# Substitutions in a nanobody against the Cat operon transcriptional regulator

The starting design is a 123-residue nanobody (VHH) that rests all three of its binding loops, CDR1 to CDR3, on the Cat operon transcriptional regulator from Eubacteriales. All structures and binding outcomes here are computed predictions, not experimental observations.

Target sequence, possibly a single domain of the protein: MELKQLEYFRAIVDAGTISGAARDLHMTQPPLSYQIKMLEEELQVPLFLRGKKRITLTEAGKTLYEQAGNLLMLSDLAKREVIKSSQSAFVNISLKKICF

Starting nanobody: QVQLQESGGGLVQAGGSLRLSCAASGQTDSLNIMGWFRQAPGKEREFVALINYIVDKTYYADSVQGRFTISRDNAETTVYLQMNSLKPEDTAVYYCAAAERGNARRPGDFDYWGQGTQVTVSS

The predicted pose of the binder on its target:
Amino acid sequence: MELKQLEYFRAIVDAGTISGAARDLHMTQPPLSYQIKMLEEELQVPLFLRGKKRITLTEAGKTLYEQAGNLLMLSDLAKREVIKSSQSAFVNISLKKICF
Amino acid sequence: QVQLQESGGGLVQAGGSLRLSCAASGQTDSLNIMGWFRQAPGKEREFVALINYIVDKTYYADSVQGRFTISRDNAETTVYLQMNSLKPEDTAVYYCAAAERGNARRPGDFDYWGQGTQVTVSS
């Protein structure tokens, strides 16, 4: 399960349509739909109800929407913490060079 | 296009109840969020309650949580706002709003608006 797939899934829910999500992501629909299909195949559950005129989530889809939000937030936090740690180490290395 | 028509506003004493209705007509298949905002004189329009049809959840402003209940009809074209334990602070024009965006929360996110219905709560 890739973080990019979770981004795509949330974008579809947030836009309210696949075409709106594709536009927001600067993509065409076929690659977007393909990645959602791959995600459903990996999870072995449908994420969207069939036969609806508008996007409607299954119970699994509602769960994934919440969990994907949490995972993407943690991913962003982790990236920021890694960058912050490297900046502190870079500053310490630079001060040692100056003192010598 | 979508048309929104509110009804049910009026004058009520503090502690009383009112039920607002909002009927959507036109191209309603694209509506993913419906809800209510209110505006008191001299104030910004503020969020009250909404239903998100994609995730099937309701959301409430803190100021109305536990007192107001948003609901919908089976056709998902009419929403209701049951307002209980009304306070003078609830006095405002109440607006029905609808959005095609699945994450609409702020007034600027909403595509369609009703004309508003006055709710006045006397002490």
């Amino acid at each position: 399960m890739e973080l990019k797939q979770l981004e795509y899934f949330r974008a579809i829910v947030d836009a309210g349509t696949i075409s709106g999500a594709a536009r927001d992501l600067h993509m065409t629909q076929p690659p977007l739909s393909y990645q959602i299909k791959m995600l459903e195949e990996e999870l072995q559950v449908p994420l969207f109800l069939r036969g609806k005129k508008r996007i409607t989530l299954t119970e699994a889809g509602k769960t994934l929407y919440e969990q994907a939000g949490n995972l993407l937030m943690l991913s962003d936090l982790a990236k920021r913490e890694v960058i912050k740690s490297s900046q502190s180490a870079f500053v310490n290395i630079s001060l040692k060079k100056i003192c010598f | 296009q979508v048309q929104l028509q509110e009804s049910g506003g009026g004058l009520v004493q503090a502690g009383g109840s009112l039920r607002l209705s909002c009927a959507a007509s036109g191209q309603t298949d694209s509506l993913n969020i419906m809800g209510w905002f209110r505006q008191a004189p001299g104030k910004e329009r503020e969020f009250v309650a909404l239903i998100n049809y994609i995730v099937d959840k309701t959301y409430y402003a803190d100021s109305v949580q536990g007192r107001f209940t948003i609901s919908r009809d089976n056709a998902e074209t009419t929403v209701y706002l049951q307002m209980n334990s009304l306070k003078p602070e609830d006095t405002a024009v109440y607006y029905c709003a609808a959005a095609e965006r699945g994450n609409a929360r702020r007034p600027g996110d909403f595509d369609y608006w009703g004309q508003g219905t006055q709710v006045t709560v006397s002490s």

Residues are numbered sequentially along each chain, without an antibody scheme.

In CDR1, Asp29 forms a salt bridge with target Lys53, the Leu31 backbone hydrogen-bonds to target Arg54, and Asn32 bonds to the backbone of target Gly16. Target Arg54 also meets framework Glu76 and CDR2 Tyr53. Further along CDR2, Ile54 and Val55 make nonpolar contacts, while Asp56 and Lys57 pair with target Lys62 and Glu66, respectively. In CDR3, Arg101 pairs with target Asp24, and Gly102 and Asn103 bond backbone to backbone with target Asp14.

Each mutant is made from, and compared with, the parent sequence, meaning the best design so far. All substitutions are in the binder.

## Mutant 1: aspartate in place of Thr28, leucine in place of Gly102

By the model, this mutant is far less likely to bind, and the starting design stays. Thr28 only grazes target Arg54, whereas Gly102 bonds to the backbone of target Asp14. A leucine may crowd that close approach, but the mutant has no reliable placement to confirm it.

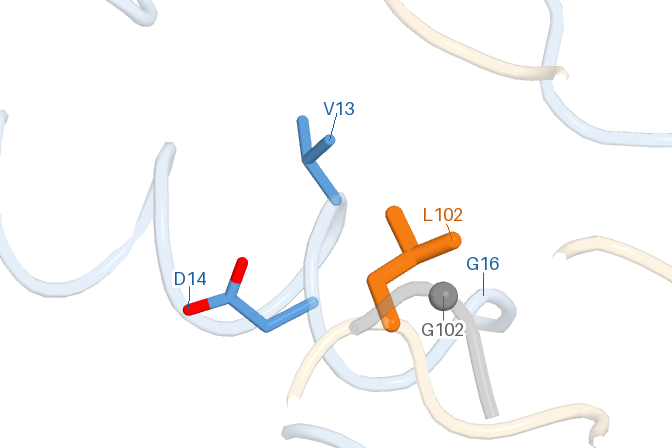
Leucine in place of Gly102 near target Val13, Asp14 and Gly16, with old side chains gray, new ones orange and target residues blue. Dashes in these pictures mark polar contacts in a single prediction; the text goes by what most predictions agree on, which may be fewer bonds.

## Mutant 2: threonine in place of Asp29, tyrosine in place of Leu31

The pair is superior by the score and enters the parent sequence. Thr29 still lies against target Lys53, although its neutral side chain gives up the salt bridge, which therefore seems dispensable. Tyr31 keeps the hydrogen bond to target Arg54, made through the binder's backbone. These contacts do not explain the gain.

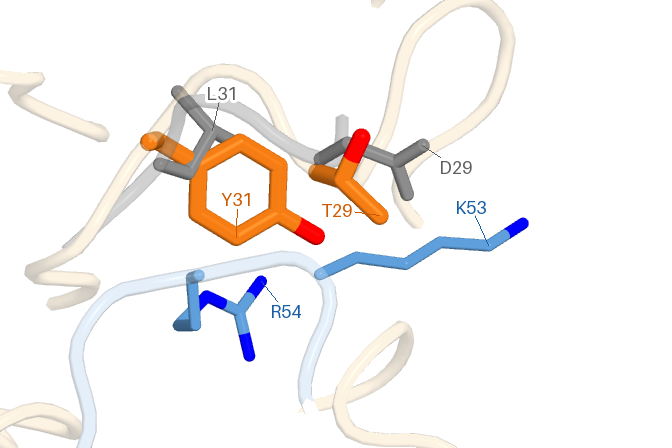
Threonine in place of Asp29 and tyrosine in place of Leu31, beside target Lys53 and Arg54.

## Mutant 3: valine in place of Ile54, isoleucine in place of Val55

This exchange is far inferior by the score and is dropped. Binder Ile54 nestles against target Val13, Ile55 and Leu57 and bonds to the Leu57 backbone, while binder Val55 only brushes the surface in this parent. The mutant cannot be placed with confidence. Moving a methyl group between neighbors may underfill one spot and crowd the next.

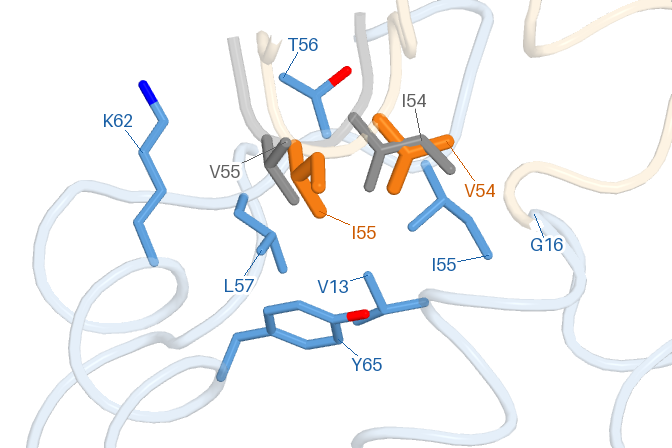
Valine in place of Ile54 and isoleucine in place of Val55, near target Val13, Ile55, Leu57 and Tyr65.

## Mutant 4: tryptophan in place of Arg101, histidine in place of Asn103

Binding becomes much less likely in the model, so the parent sequence stands. Arg101 lies on target Ala15 and pairs with Asp24, while binder Asn103 rests on target Asp14. No dependable complex emerges. Tryptophan cannot supply the positive charge, a plausible cost, though histidine may also contribute.

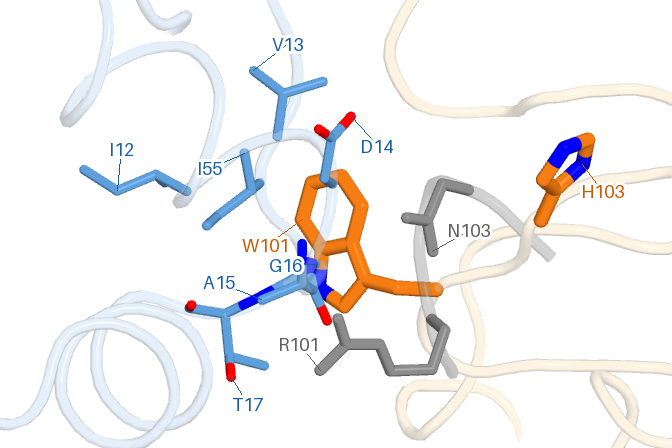
Tryptophan in place of Arg101 and histidine in place of Asn103, overlaid on the parent pose near target Asp14 and Ala15.

## Mutant 5: tryptophan in place of both Tyr53 and Asp56

By the score, the result is far inferior, and neither tryptophan is kept. Tyr53 leans on target Arg54, and Asp56 forms a salt bridge with target Lys62. The new contacts are unresolved, but losing that charge while adding bulky rings probably suits this basic surface poorly.

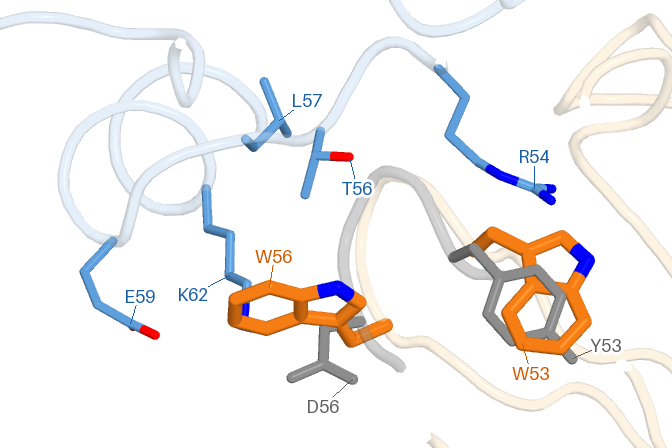
Tryptophans in place of Tyr53 and Asp56, near target Arg54, Leu57 and Lys62.

## Mutant 6: tyrosine in place of Asn32, methionine in place of Arg101

The model finds this mutant far less likely to bind, and it is discarded. The small amide of Asn32 bonds to the target Gly16 backbone, where a ring may not fit. Methionine is long like arginine but cannot form its salt bridge with target Asp24. Without a trustworthy pose, either explanation remains open.

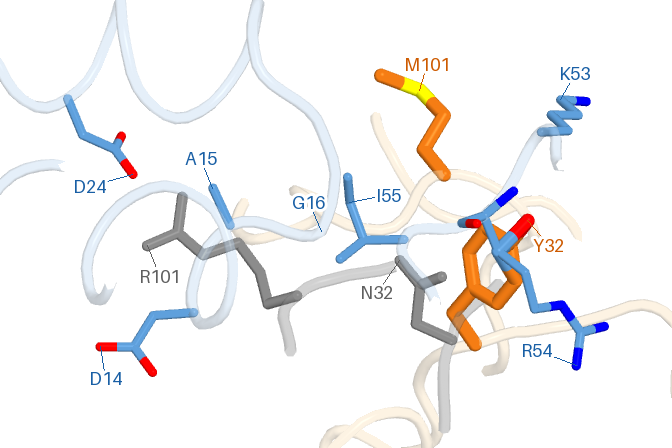
Tyrosine in place of Asn32 and methionine in place of Arg101, near target Ala15, Gly16 and Asp24.

## Mutant 7: serine in place of Asn32, methionine in place of Asn103

This combination is inferior by the score, leaving the parent sequence unchanged. Serine is polar but may be too short to reach target Gly16 as Asn32 does. Methionine puts a greasy chain where Asn103 touches the charged target Asp14. Both readings are tentative, since the mutant's position is uncertain.

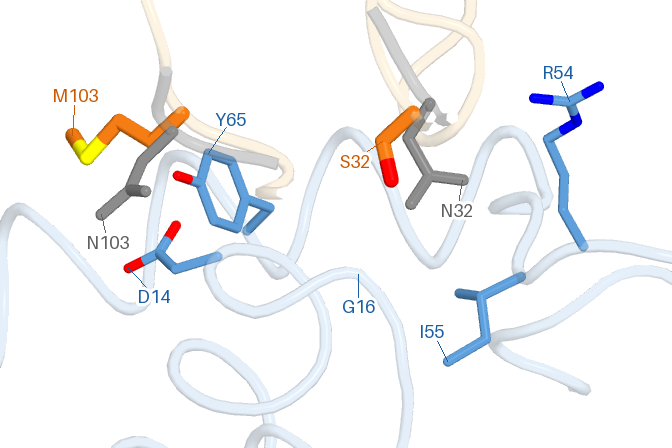
Serine in place of Asn32 and methionine in place of Asn103, near target Asp14 and Gly16.

## Mutant 8: aspartate in place of Asn32, leucine in place of Gly102

Modelled binding is far less likely, and the pair is dropped. Aspartate matches asparagine in shape but lacks its side-chain hydrogen-bond donor, which the contact with target Gly16 may need. Leucine again adds bulk where Gly102 approaches target Asp14. No convincing pose separates these effects.

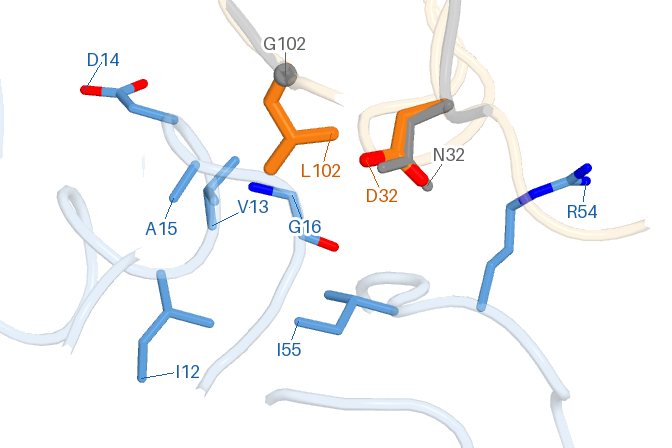
Aspartate in place of Asn32 and leucine in place of Gly102, overlaid on the parent pose near target Asp14 and Gly16.

## Mutant 9: tryptophan in place of Tyr53, arginine in place of Gly102

The mutant is far inferior by the score and is set aside. It enlarges both the ring against target Arg54 and the residue bonded to the target Asp14 backbone. Arginine might seem a natural partner for that aspartate, yet no settled complex appears, perhaps because room matters more here than charge.

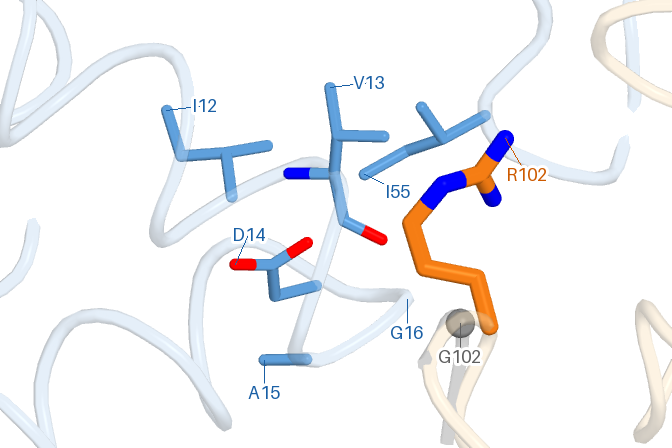
Arginine in place of Gly102, overlaid on the parent pose near target Val13, Asp14 and Ala15.

## Mutant 10: tyrosine in place of Asn32, arginine in place of Lys57

These substitutions make binding far less likely, by the model, and are not retained. Lys57 has no stable target contact in this parent, and arginine preserves its charge. Suspicion therefore falls on tyrosine disrupting the bond from Asn32 to target Gly16, although the mutant's contacts cannot be read reliably.

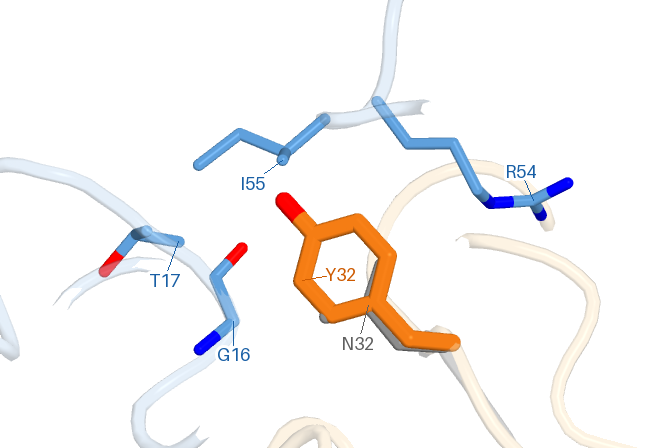
Tyrosine in place of Asn32, overlaid on the parent pose near target Gly16, Thr17 and Arg54.

## Mutant 11: glycine in place of Ala99, aspartate in place of Asn103

By the model, this mutant is more likely to bind, and both substitutions are carried forward. Position 99 makes no lasting target contact before or after. Asp103 keeps asparagine's backbone bond and packing with target Asp14, despite bringing like charges together. Similar shape may preserve the fit, but the contacts leave the improvement unexplained.

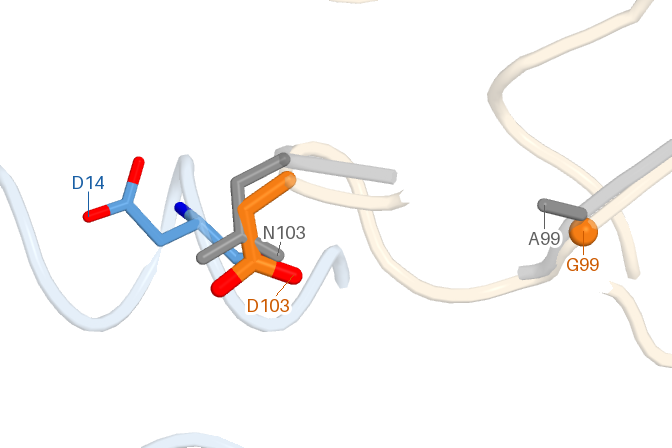
Glycine in place of Ala99 and aspartate in place of Asn103, with target Asp14.

## Mutant 12: isoleucine in place of Val55, alanine in place of Pro107

The outcome is far inferior by the score, so the parent sequence holds. Val55 sits against target Tyr65, whereas isoleucine also reaches target Lys62 and Glu66, and the nanobody adopts a different pose. Position 107 has no steady contact either way. The wider contact may reflect displacement by the larger side chain.

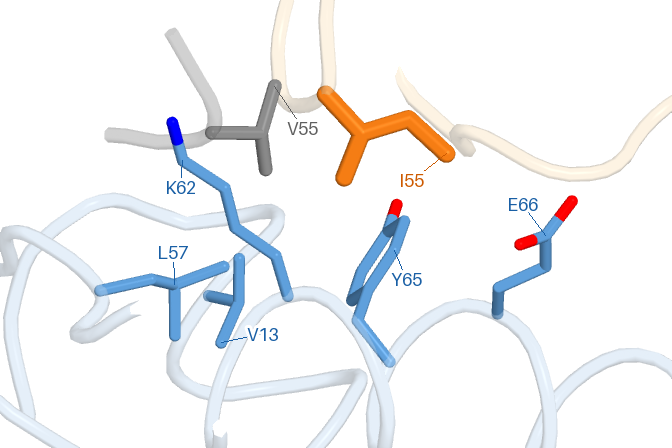
Isoleucine in place of Val55, near target Lys62, Tyr65 and Glu66.

## Mutant 13: leucine in place of Tyr53, isoleucine in place of Val55

The model rates this pair less likely to bind, and it is dropped. Leucine still meets target Arg54, and isoleucine still meets target Tyr65, so the contact partners offer no explanation. An aromatic ring may suit arginine's flat, charged end better, or the extra methyl at binder position 55 may fit poorly.

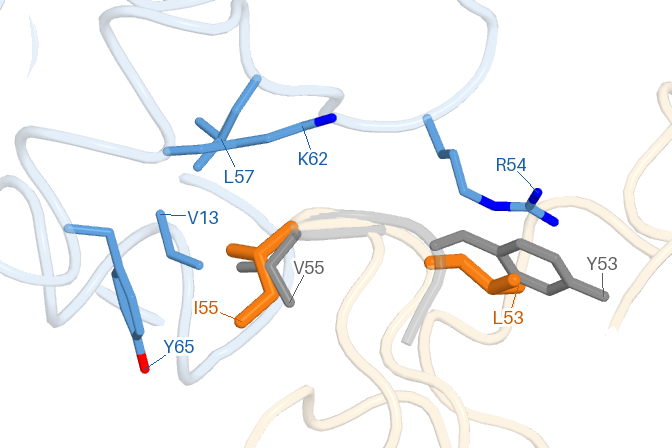
Leucine in place of Tyr53 and isoleucine in place of Val55, near target Arg54 and Tyr65.

## Mutant 14: alanine in place of Ile33, isoleucine in place of Val55

Far inferior by the score, this mutant is also discarded. Neither residue at position 33 holds a target contact, while the new isoleucine touches target Lys62 as well as Tyr65 in an altered pose. Added bulk could cause the shift, as could weaker support for the loops from the smaller alanine.

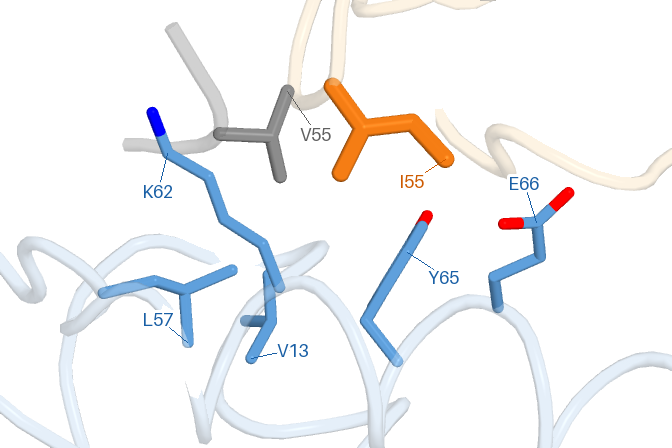
Isoleucine in place of Val55, beside target Leu57, Lys62 and Tyr65.

## Mutant 15: arginine in place of Tyr31, alanine in place of Pro107

Binding is more likely, by the model, and both substitutions join the parent sequence. Arg31 keeps the backbone bond to target Arg54 despite their like charges, and Ala107, like proline, has no steady contact.

Elsewhere, binder Thr28 settles against target Lys53 and Arg54, Thr29 moves from target Lys53 to Thr17, and Val55 leaves target Tyr65. The resettling of CDR1 may account for the gain. Alanine's acceptance here also suggests that isoleucine is the liability in mutant 12.

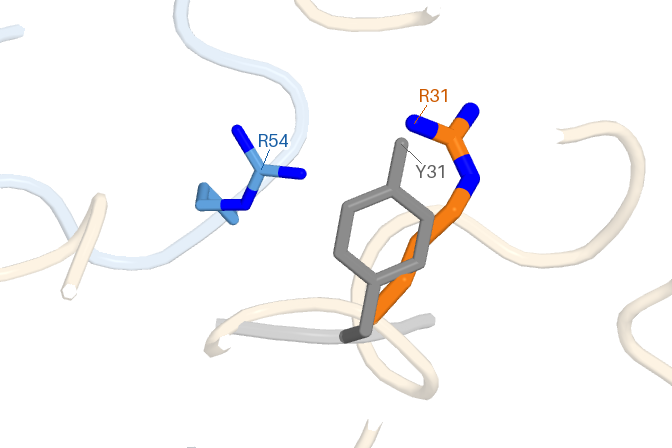
Arginine in place of Tyr31, beside target Arg54.

## Mutant 16: isoleucine in place of Asp56, aspartate in place of Gly102

This mutant is far inferior by the score and is not adopted. Isoleucine cannot keep the salt bridge with target Lys62, and aspartate adds bulk and negative charge where Gly102 bonds to target Asp14. Either could explain why no credible pose is found.

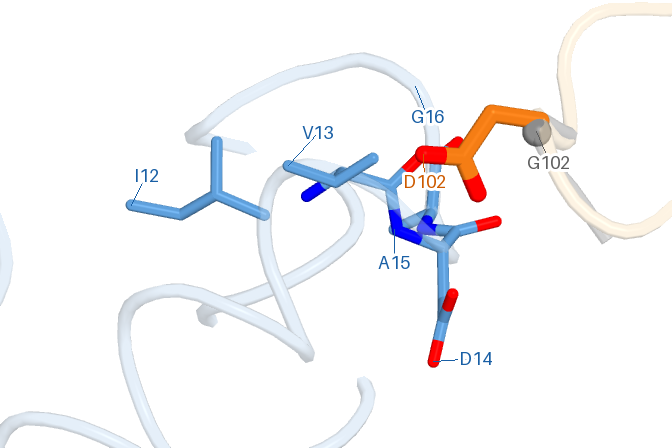
Aspartate in place of Gly102, overlaid on the parent pose near target Asp14, Ala15 and Gly16.

## The resulting design

Mutant 15 is the best overall, far superior to the start by the score, with a moderately confident predicted interface. It carries threonine in place of Asp29, arginine in place of Leu31, glycine in place of Ala99, aspartate in place of Asn103 and alanine in place of Pro107.

Final nanobody: QVQLQESGGGLVQAGGSLRLSCAASGQTTSRNIMGWFRQAPGKEREFVALINYIVDKTYYADSVQGRFTISRDNAETTVYLQMNSLKPEDTAVYYCAAGERGDARRAGDFDYWGQGTQVTVSS

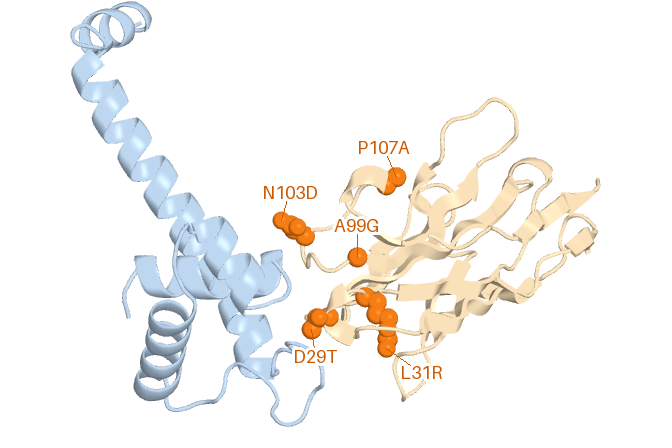
The final complex, with the target pale blue, the binder pale orange and side chains that differ from the start as orange spheres.

## What this target wants from a binder

Because the substitutions come in pairs, preferences at single positions are inferences. Along target Asp14 to Gly16, the predictions favor a close approach to the backbone: an amide at binder position 32, glycine at 102, and a compact asparagine or aspartate at 103. They favor nonpolar Ile54 and Val55 against target Ile55 and Leu57, and Tyr53 against target Arg54. Binder Asp56, Glu76 and Arg101 supply opposite charges for target Lys62, Arg54 and Asp24, respectively, although Glu76 is never varied.

The predictions leave more freedom at binder position 29, which needs no charge, at 31, which bonds through its backbone, and at 99 and 107, which lack steady contacts. They disfavor every mutant that replaces Asn32, Tyr53 or Gly102, removes the charge at 56 or 101, or puts isoleucine at 55, even when the larger side chain touches more of the target.